# Tuning a nanobody against a WYL domain-containing protein

The target was a WYL domain-containing protein from Bacillaceae, possibly a single domain of it.

Target sequence: MLGLFKNSLDNKQKLIIFYIDSDNKVTERYIRVIEIKENSILAYCFYRKQVRTFNMENILSAGKVRKKVGA

Starting nanobody, numbered sequentially along the chain: DVQLVESGGGLVQPGGSLRLSCAASGFTSSINAMGWFRQAPGKEREFIGAIRISNGQKFYAVSVKGRFTISRDNSKNTLYLQMNSLRPEDTAVYYCAAFYRDYYNYHANIYWGQGTLVTVSS

A model of the two together, with the target as the first chain:
């Protein structure tokens, strides 16, 4: 997971994560990492159009967002 | 590359108990967490709870906290959901889920089982 966050930080790679929010609900988030901290990441959240802190322990999975081919 | 097979669903009366199992096979080494979701007819899929593999930390939705317990058999890659004090609103198809730590593929970073039906009715 840290390698994906590093790549997002360095290359502005958009990521998809499954995250447990403060209401104990799993949500799908599209993010771009801004800063990697000891136990959290600061990231732009595309749905909220705002910068948010995501606790690493609440991130259940992470992956790259699929690029469109062509077009 | 992971296959998830749920079992243990059925018909149970209100106040009853039921234990669901989810057997994981195939490529399991990159799984970061396993969990349970449910979907009632006409409703969105709802998170029930999860366990993080590395440290055993458990998460529960407010709707089931205190009534449902997640556990995992490390030796068999099997996830369990113990459901107690069941209510009619717990009626749903229950899905097992596996969350990959790092998903480099273009597809999903979550894998789902086929689901097992739980009906709570008198």
């Amino acid at each position: 997971m840290l390698g994906l966050f590093k790549n997002s930080l360095d290359n502005k790679q958009k990521l998809i994560i499954f995250y447990i929010d403060s209401d104990n609900k799993v949500t799908e988030r599209y993010i771009r990492v801004i800063e990697i901290k000891e136990n959290s990441i600061l990231a732009y959240c595309f749905y909220r159009k705002q910068v948010r802190t995501f606790n690493m322990e609440n991130i259940l999975s992470a992956g790259k967002v699929r690029k469109k081919v062509g077009a | 590359d992971v296959q998830l097979v749920e079992s243990g669903g059925g018909l149970v009366q209100p106040g009853g108990s039921l234990r669901l199992s989810c057997a994981a096979s195939g490529f399991t080494s990159s799984i970061n967490a396993m969990g349970w979701f449910r979907q009632a007819p006409g409703k969105e899929r709802e998170f029930i709870g999860a366990i993080r593999i590395s440290n055993g930390q458990k998460f529960y939705a407010v709707s089931v906290k205190g009534r449902f317990t997640i556990s995992r058999d490390n030796s068999k890659n099997t996830l369990y959901l113990q459901m107690n004090s069941l209510r009619p609103e717990d009626t749903a198809v229950y899905y097992c889920a596996a969350f990959y730590r790092d998903y480099y593929n273009y597809h999903a970073n979550i894998y789902w089982g086929q689901g097992t039906l739980v009906t709570v009715s008198s």

Every structure and binding outcome here was predicted by computer, and none came from an experiment.

## CDR2 and CDR3 along the target's E57 to A62 stretch

The first mutant carried Q57→R in the binder's CDR2, where glutamine had only grazed the target's E57. It was predicted to bind better. Arginine formed a salt bridge with E57, and that charge pairing probably outweighed a lost hydrogen bond between the binder's N109 backbone and target S61. This mutant became the template, the best design so far and the base for further mutations.

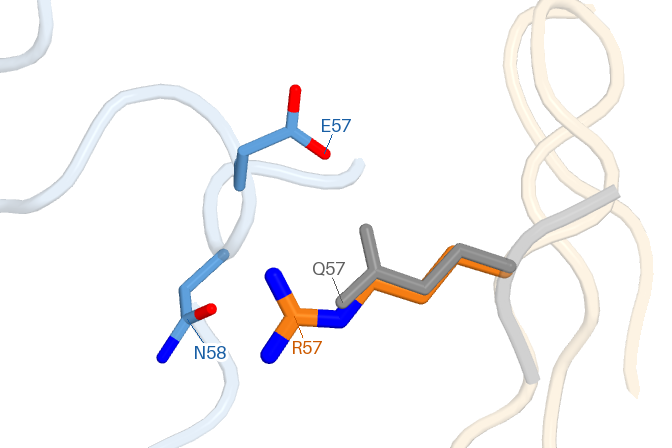
Q57→R beside target E57 and N58, with the old side chain gray, the new one orange and target residues blue. Each close-up shows one of several predicted models, with close polar atoms joined by dashes; the description keeps to bonds found in a majority of the models.

In CDR3, R101→K replaced an arginine that brushed target M1, S61 and A62. Predicted binding was about the same, and the template kept R101. Lysine rested against M1, suggesting that one long, positive side chain could stand in for another at this stage.

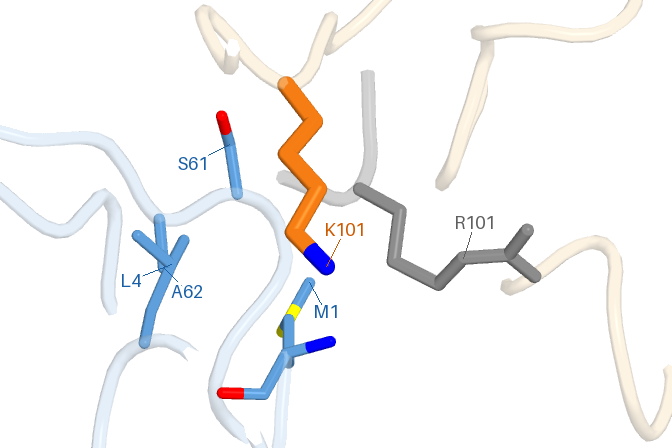
R101→K near target M1, L4, S61 and A62.

R52→K and N109→Y came together. R52 had a salt bridge with target E57 and hydrogen bonds to the E57 and I59 backbone, while N109 lay against target F18 and S61. The pair brought a predicted gain and joined the template. K52 gave up the salt bridge but bonded to the backbone of M56, E57 and I59, and Y109 leaned on target R66. The binder's N32 also gained a hydrogen bond to S61. Lysine's compact charged tip may suit a cluster of backbone carbonyls, though neither mutation was tested alone.

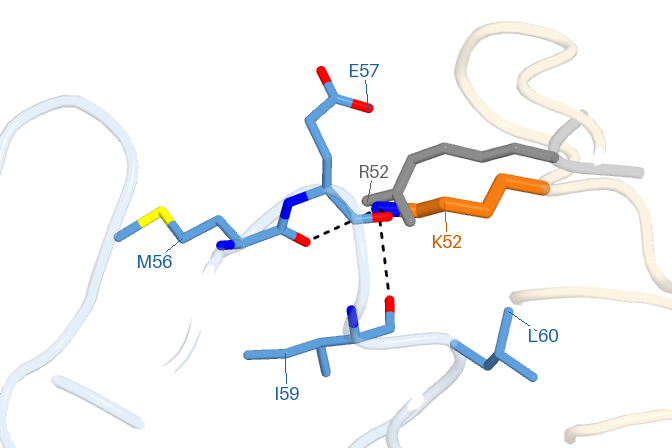
R52→K with target M56, E57, I59 and L60.

## The target's strands around F18

F99→S and I110→V changed two binder residues that touched target F18, with F99 also reaching V26 and L60. The result was a large predicted loss. No reliable bound arrangement emerged, so new contacts could not be assigned. Shrinking both side chains plausibly removed too much cover from this hydrophobic patch.

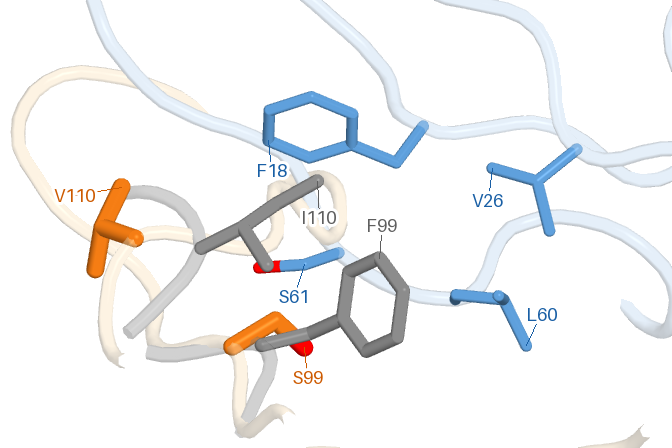
F99→S and I110→V laid onto the template's pose, with target F18, V26, L60 and S61.

A108→I enlarged an alanine that skimmed target I16, F18 and the stretch from S61 to K64. This mutant was predicted to bind better and became the template. Isoleucine settled against I16, I17, F18, S61 and A62, and its backbone hydrogen-bonded to target R66. The branched hydrocarbon probably filled space that alanine had left open.

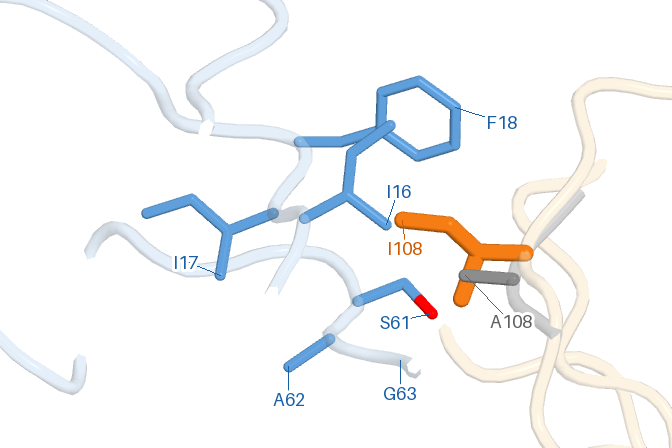
A108→I among target I16, I17, F18, S61, A62 and G63.

I108→P then replaced that isoleucine, with its strand contacts and its bond to R66. Predicted binding was far worse. Proline barely reached R66, and the binder's R101 lost its hold on target L4 and A62. Proline restricts the backbone and has no amide hydrogen, so it may have reshaped the loop as well as emptying the site.

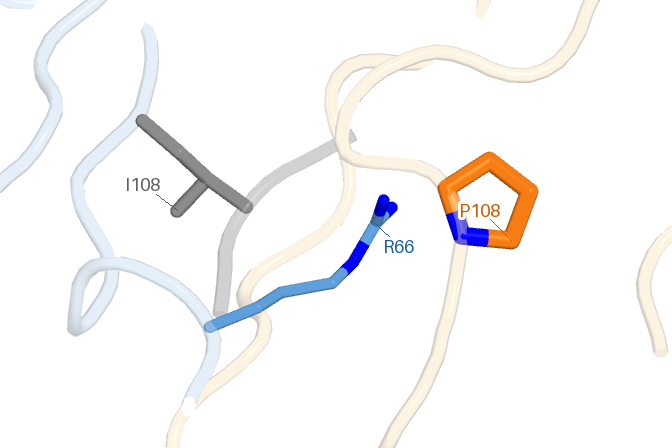
I108→P near target R66, with the old binder laid onto the new pose.

## The loops facing the target's E57, L4 and K64

K52→R was paired with R101→M. In the template, K52 bonded to the target backbone at M56, E57 and I59, while R101 touched target L4 and bonded to the A62 backbone. The mutant was predicted to bind worse. R52 recovered the E57 salt bridge but missed M56, and methionine only brushed L4, S61 and A62. Either lost backbone bond could have contributed.

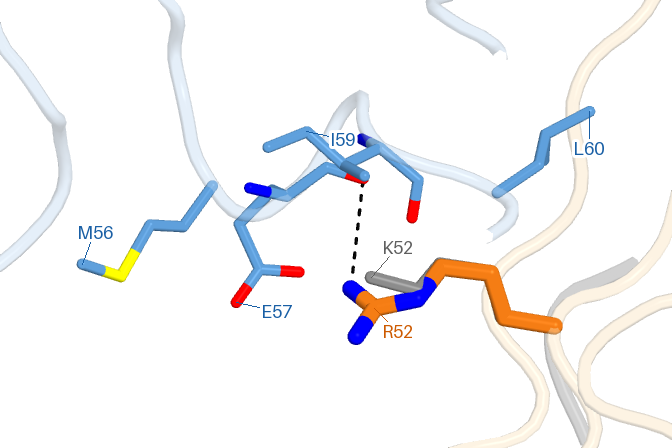
K52→R with target M56, E57, I59 and L60.

Another mutant combined N105→D, at a residue in faint contact with target K64, and I110→F, at one resting on target F18. A large predicted loss followed. D105 found no steady partner, F110 still met F18, and the binder's H107 parted from K64. The new charge or the bulkier ring may have disturbed CDR3, but the contacts did not explain so large a change.

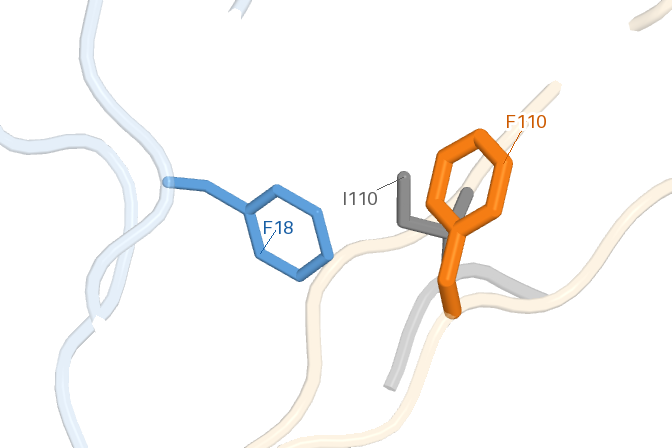
I110→F beside target F18.

R101→S and I108→L altered the arginine at target L4 and A62 and the isoleucine seated on the strands. Together they were predicted to bind worse. Serine kept the A62 hydrogen bond but lost L4. Leucine touched the same strand residues as isoleucine, without the backbone bond to R66, and the binder's H107 slipped off K64. With the strand packing preserved, the cost may have come from these surrounding contacts.

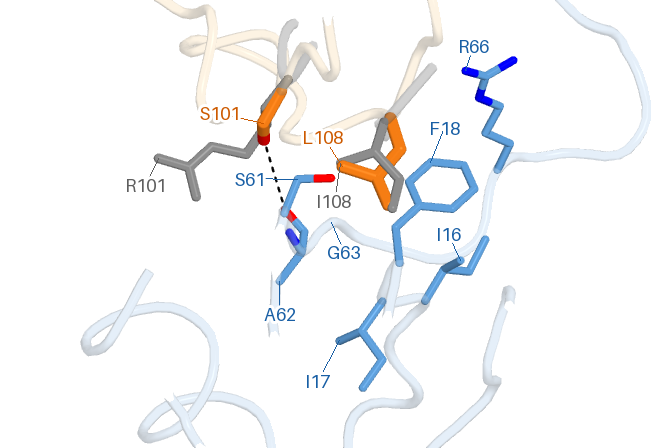
I108→L and R101→S with target I16, I17, F18, S61, A62, G63 and R66.

## CDR3 between the target's F18 and R66

F99→P and Y109→D exchanged two aromatic residues, one covering target F18, V26 and L60, the other lying against R66. The predicted loss was large. D109 formed a salt bridge with R66, but P99 reached only F18 and S61, and the binder's N32 lost S61. A new charge pair apparently could not make up for the missing packing, although the two effects could not be separated.

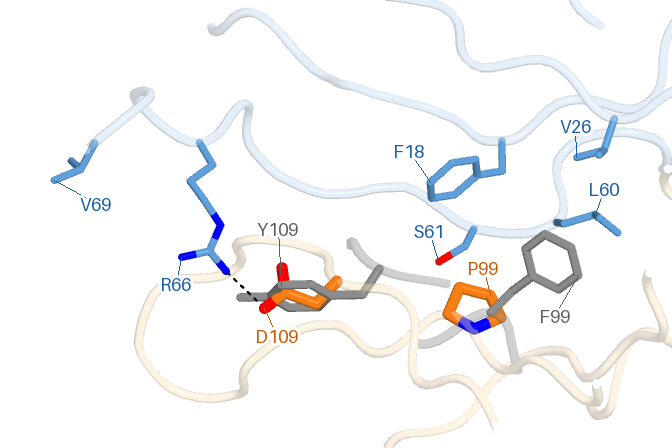
F99→P and Y109→D with target F18, V26, L60, S61, R66 and V69.

I108→W put tryptophan where isoleucine met target I16, I17, F18, S61 and A62. This mutant was predicted to bind far worse. The binder shifted on the target, and W108 made no lasting contact. A site that accommodated isoleucine probably had no room for a rigid double ring.

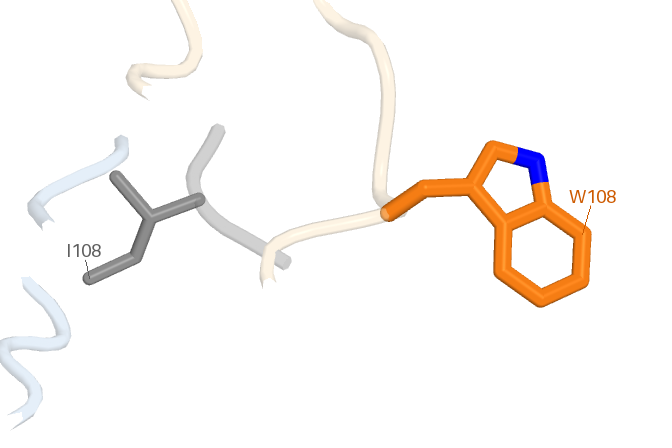
I108→W, with the old binder laid onto the new pose and no target residue close enough to draw.

R101→S was next tried alone, shortening the side chain that touched target L4 and bonded to A62. It produced a large predicted loss. Serine again kept the A62 bond and lost L4, while binder N32 lost its hydrogen bond to target S61 and I108 its packing there. Arginine's reach probably helped seat the neighboring residues. Since this mutant fared worse than the one that also carried I108→L, leucine could not be blamed for the earlier loss.

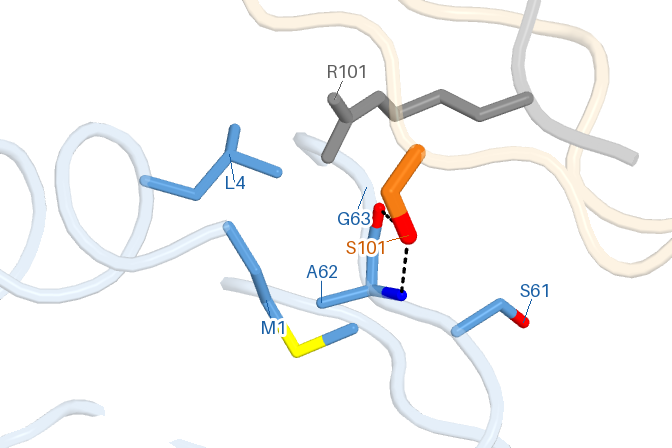
R101→S near target M1, L4, S61, A62 and G63.

H107→D, at a histidine lying against target K64 and R66, was combined with I108→P at the strand-packing position. Binding was predicted to be far worse. D107 made a salt bridge with R66 and bonded to its backbone, but P108 touched only I16 and G63, and the binder's R101 lost its A62 bond. Given its effect alone, proline was the likely cause.

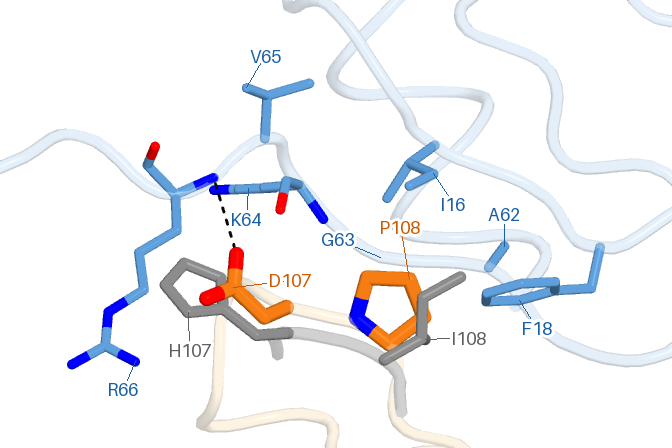
H107→D and I108→P with target I16, F18 and A62 through R66.

## CDR1 and the target's S61

N32→I placed a hydrocarbon where asparagine nestled against target S61 and hydrogen-bonded to it. The mutant was predicted to bind far worse. Its position on the target was too uncertain to read contacts from. Isoleucine's side chain cannot hydrogen-bond, so it may have left the serine without a polar partner.

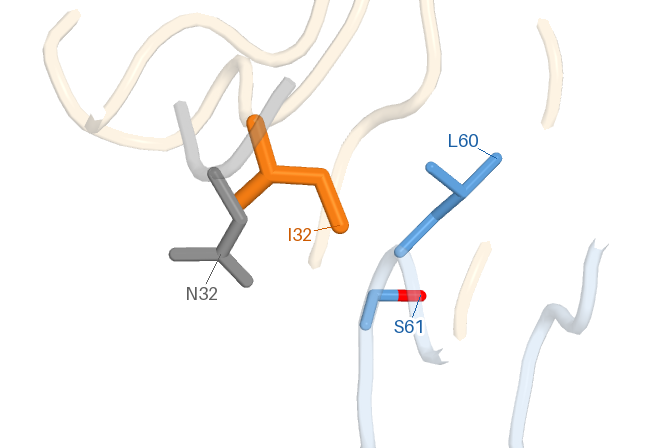
N32→I beside target L60 and S61.

N32→Y gave the same S61-bonded position an aromatic ring with a hydroxyl. This was a predicted loss, though a smaller one. Tyrosine only grazed target L60, and at target E57 the binder gained an R57 salt bridge but lost a hydrogen bond from N55. The hydroxyl probably sat too far out to take over from asparagine's short amide.

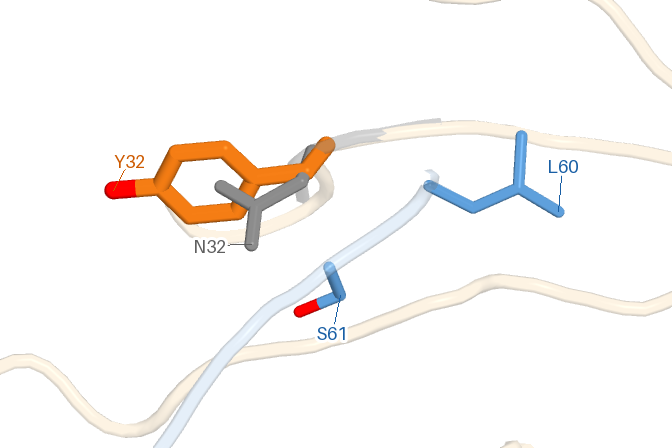
N32→Y beside target L60 and S61.

## CDR3 and CDR2 around the target's F18, L60 and A62

I110→Q introduced a polar side chain at a position resting on target F18. Predicted binding was worse. Glutamine still touched F18, but binder A50 and F59 both lost target L60, and N55 lost its bond to E57. An amide was probably a poorer match for the ring than a compact hydrocarbon, even with the contact intact.

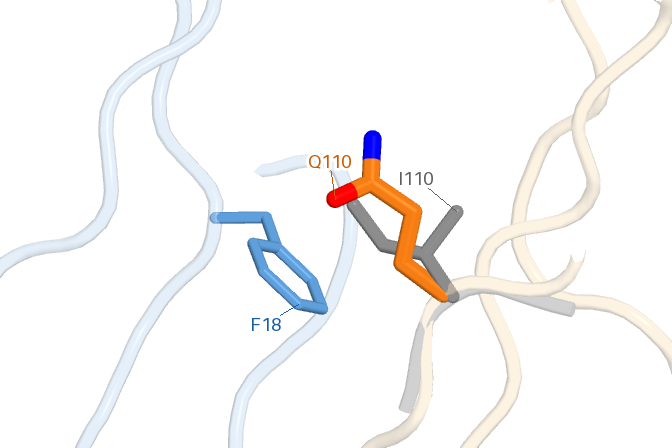
I110→Q beside target F18.

Y100→F removed the hydroxyl from a tyrosine that scarcely reached target S61. The prediction was essentially unchanged, so the template kept Y100. Phenylalanine made the same glancing contact, suggesting that the hydroxyl contributed little. A salt bridge from binder R57 to target E57 appeared without any clear net benefit.

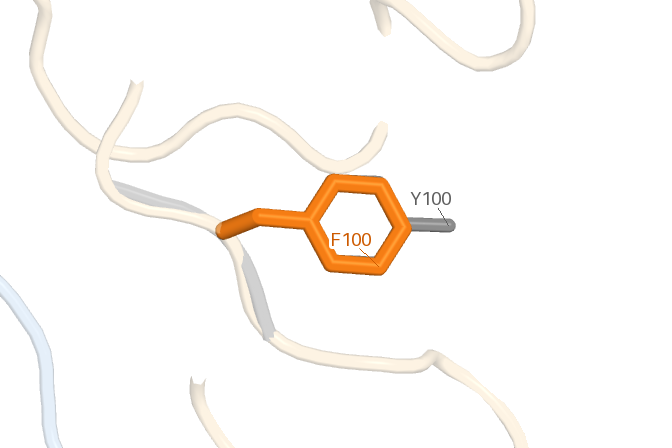
Y100→F, with no target residue close enough to draw.

F59→S and H107→Y changed a ring that covered target I20, N58 and L60 and another that lay against K64 and R66. The pair was predicted to bind worse. Y107 kept histidine's partners, whereas S59 only brushed I20, E57 and N58, and nearby binder residues A50, K52 and N55 lost contacts. That pointed to the missing phenylalanine, though no single mutant confirmed it.

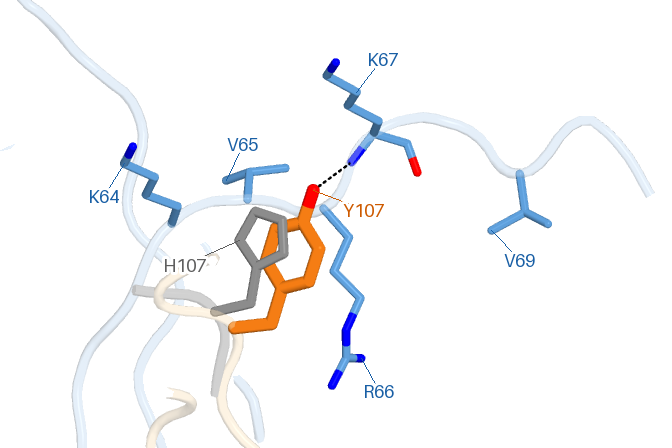
H107→Y with target K64, V65, R66, K67 and V69.

R101→E reversed the charge of the residue touching target L4 and bonded to A62. The outcome was a large predicted loss. Glutamate kept an A62 backbone bond but lost L4, and the binder's N32 let go of S61. As with serine, the A62 bond alone seemed insufficient, and both the shorter reach and the changed charge could have mattered.

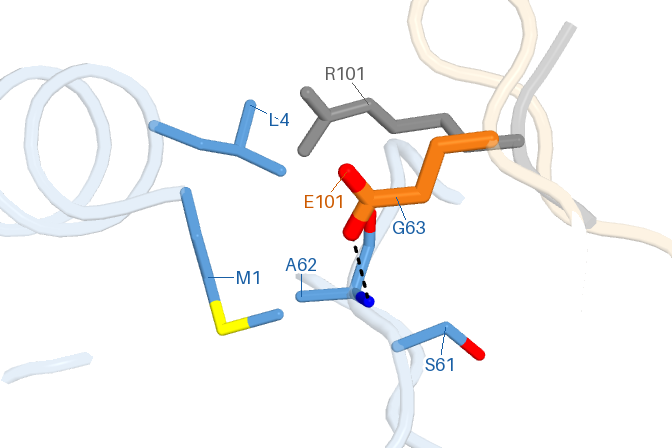
R101→E near target M1, L4, S61, A62 and G63.

## The whole interface

The best design carried Q57→R, R52→K, N109→Y and A108→I. It was predicted to bind far better than the starting nanobody, with moderate confidence in the modelled interface.

Final sequence: DVQLVESGGGLVQPGGSLRLSCAASGFTSSINAMGWFRQAPGKEREFIGAIKISNGRKFYAVSVKGRFTISRDNSKNTLYLQMNSLRPEDTAVYYCAAFYRDYYNYHIYIYWGQGTLVTVSS

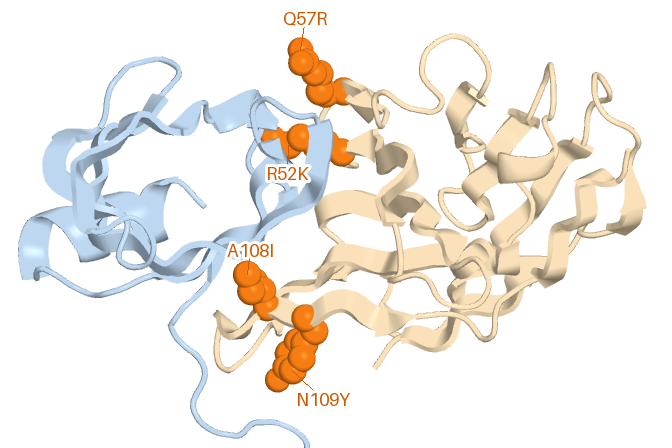
The final complex, with the target pale blue, the binder pale orange and the side chains that differ from the start as orange spheres.

The predictions favored hydrophobic cover for the target's strands: binder F99 over F18, V26 and L60, I110 against F18, and F59 over I20 and L60, supported by the untested framework residues F37 and F47. Position 108 did best with a medium-sized branched hydrocarbon. Alanine seemed too small there, and proline and tryptophan brought large predicted losses.

Around that core, they favored polar side chains of suitable length. These were a short amide at binder position 32 for target S61, a long positive residue at 101 near L4 and A62, and lysine at 52 for the backbone around E57, alongside tyrosine at 109 against R66. The last two were supported only as a pair. Arginine at 57 also gave a predicted gain, although its salt bridge was not a steady feature of the final model.

The changes to avoid were those that shrank the core's aromatic rings, made position 110 polar, shortened R101 or replaced N32 with a hydrophobic or bulky residue. New salt bridges to R66 did not rescue predicted binding in mutants that had also lost hydrophobic packing.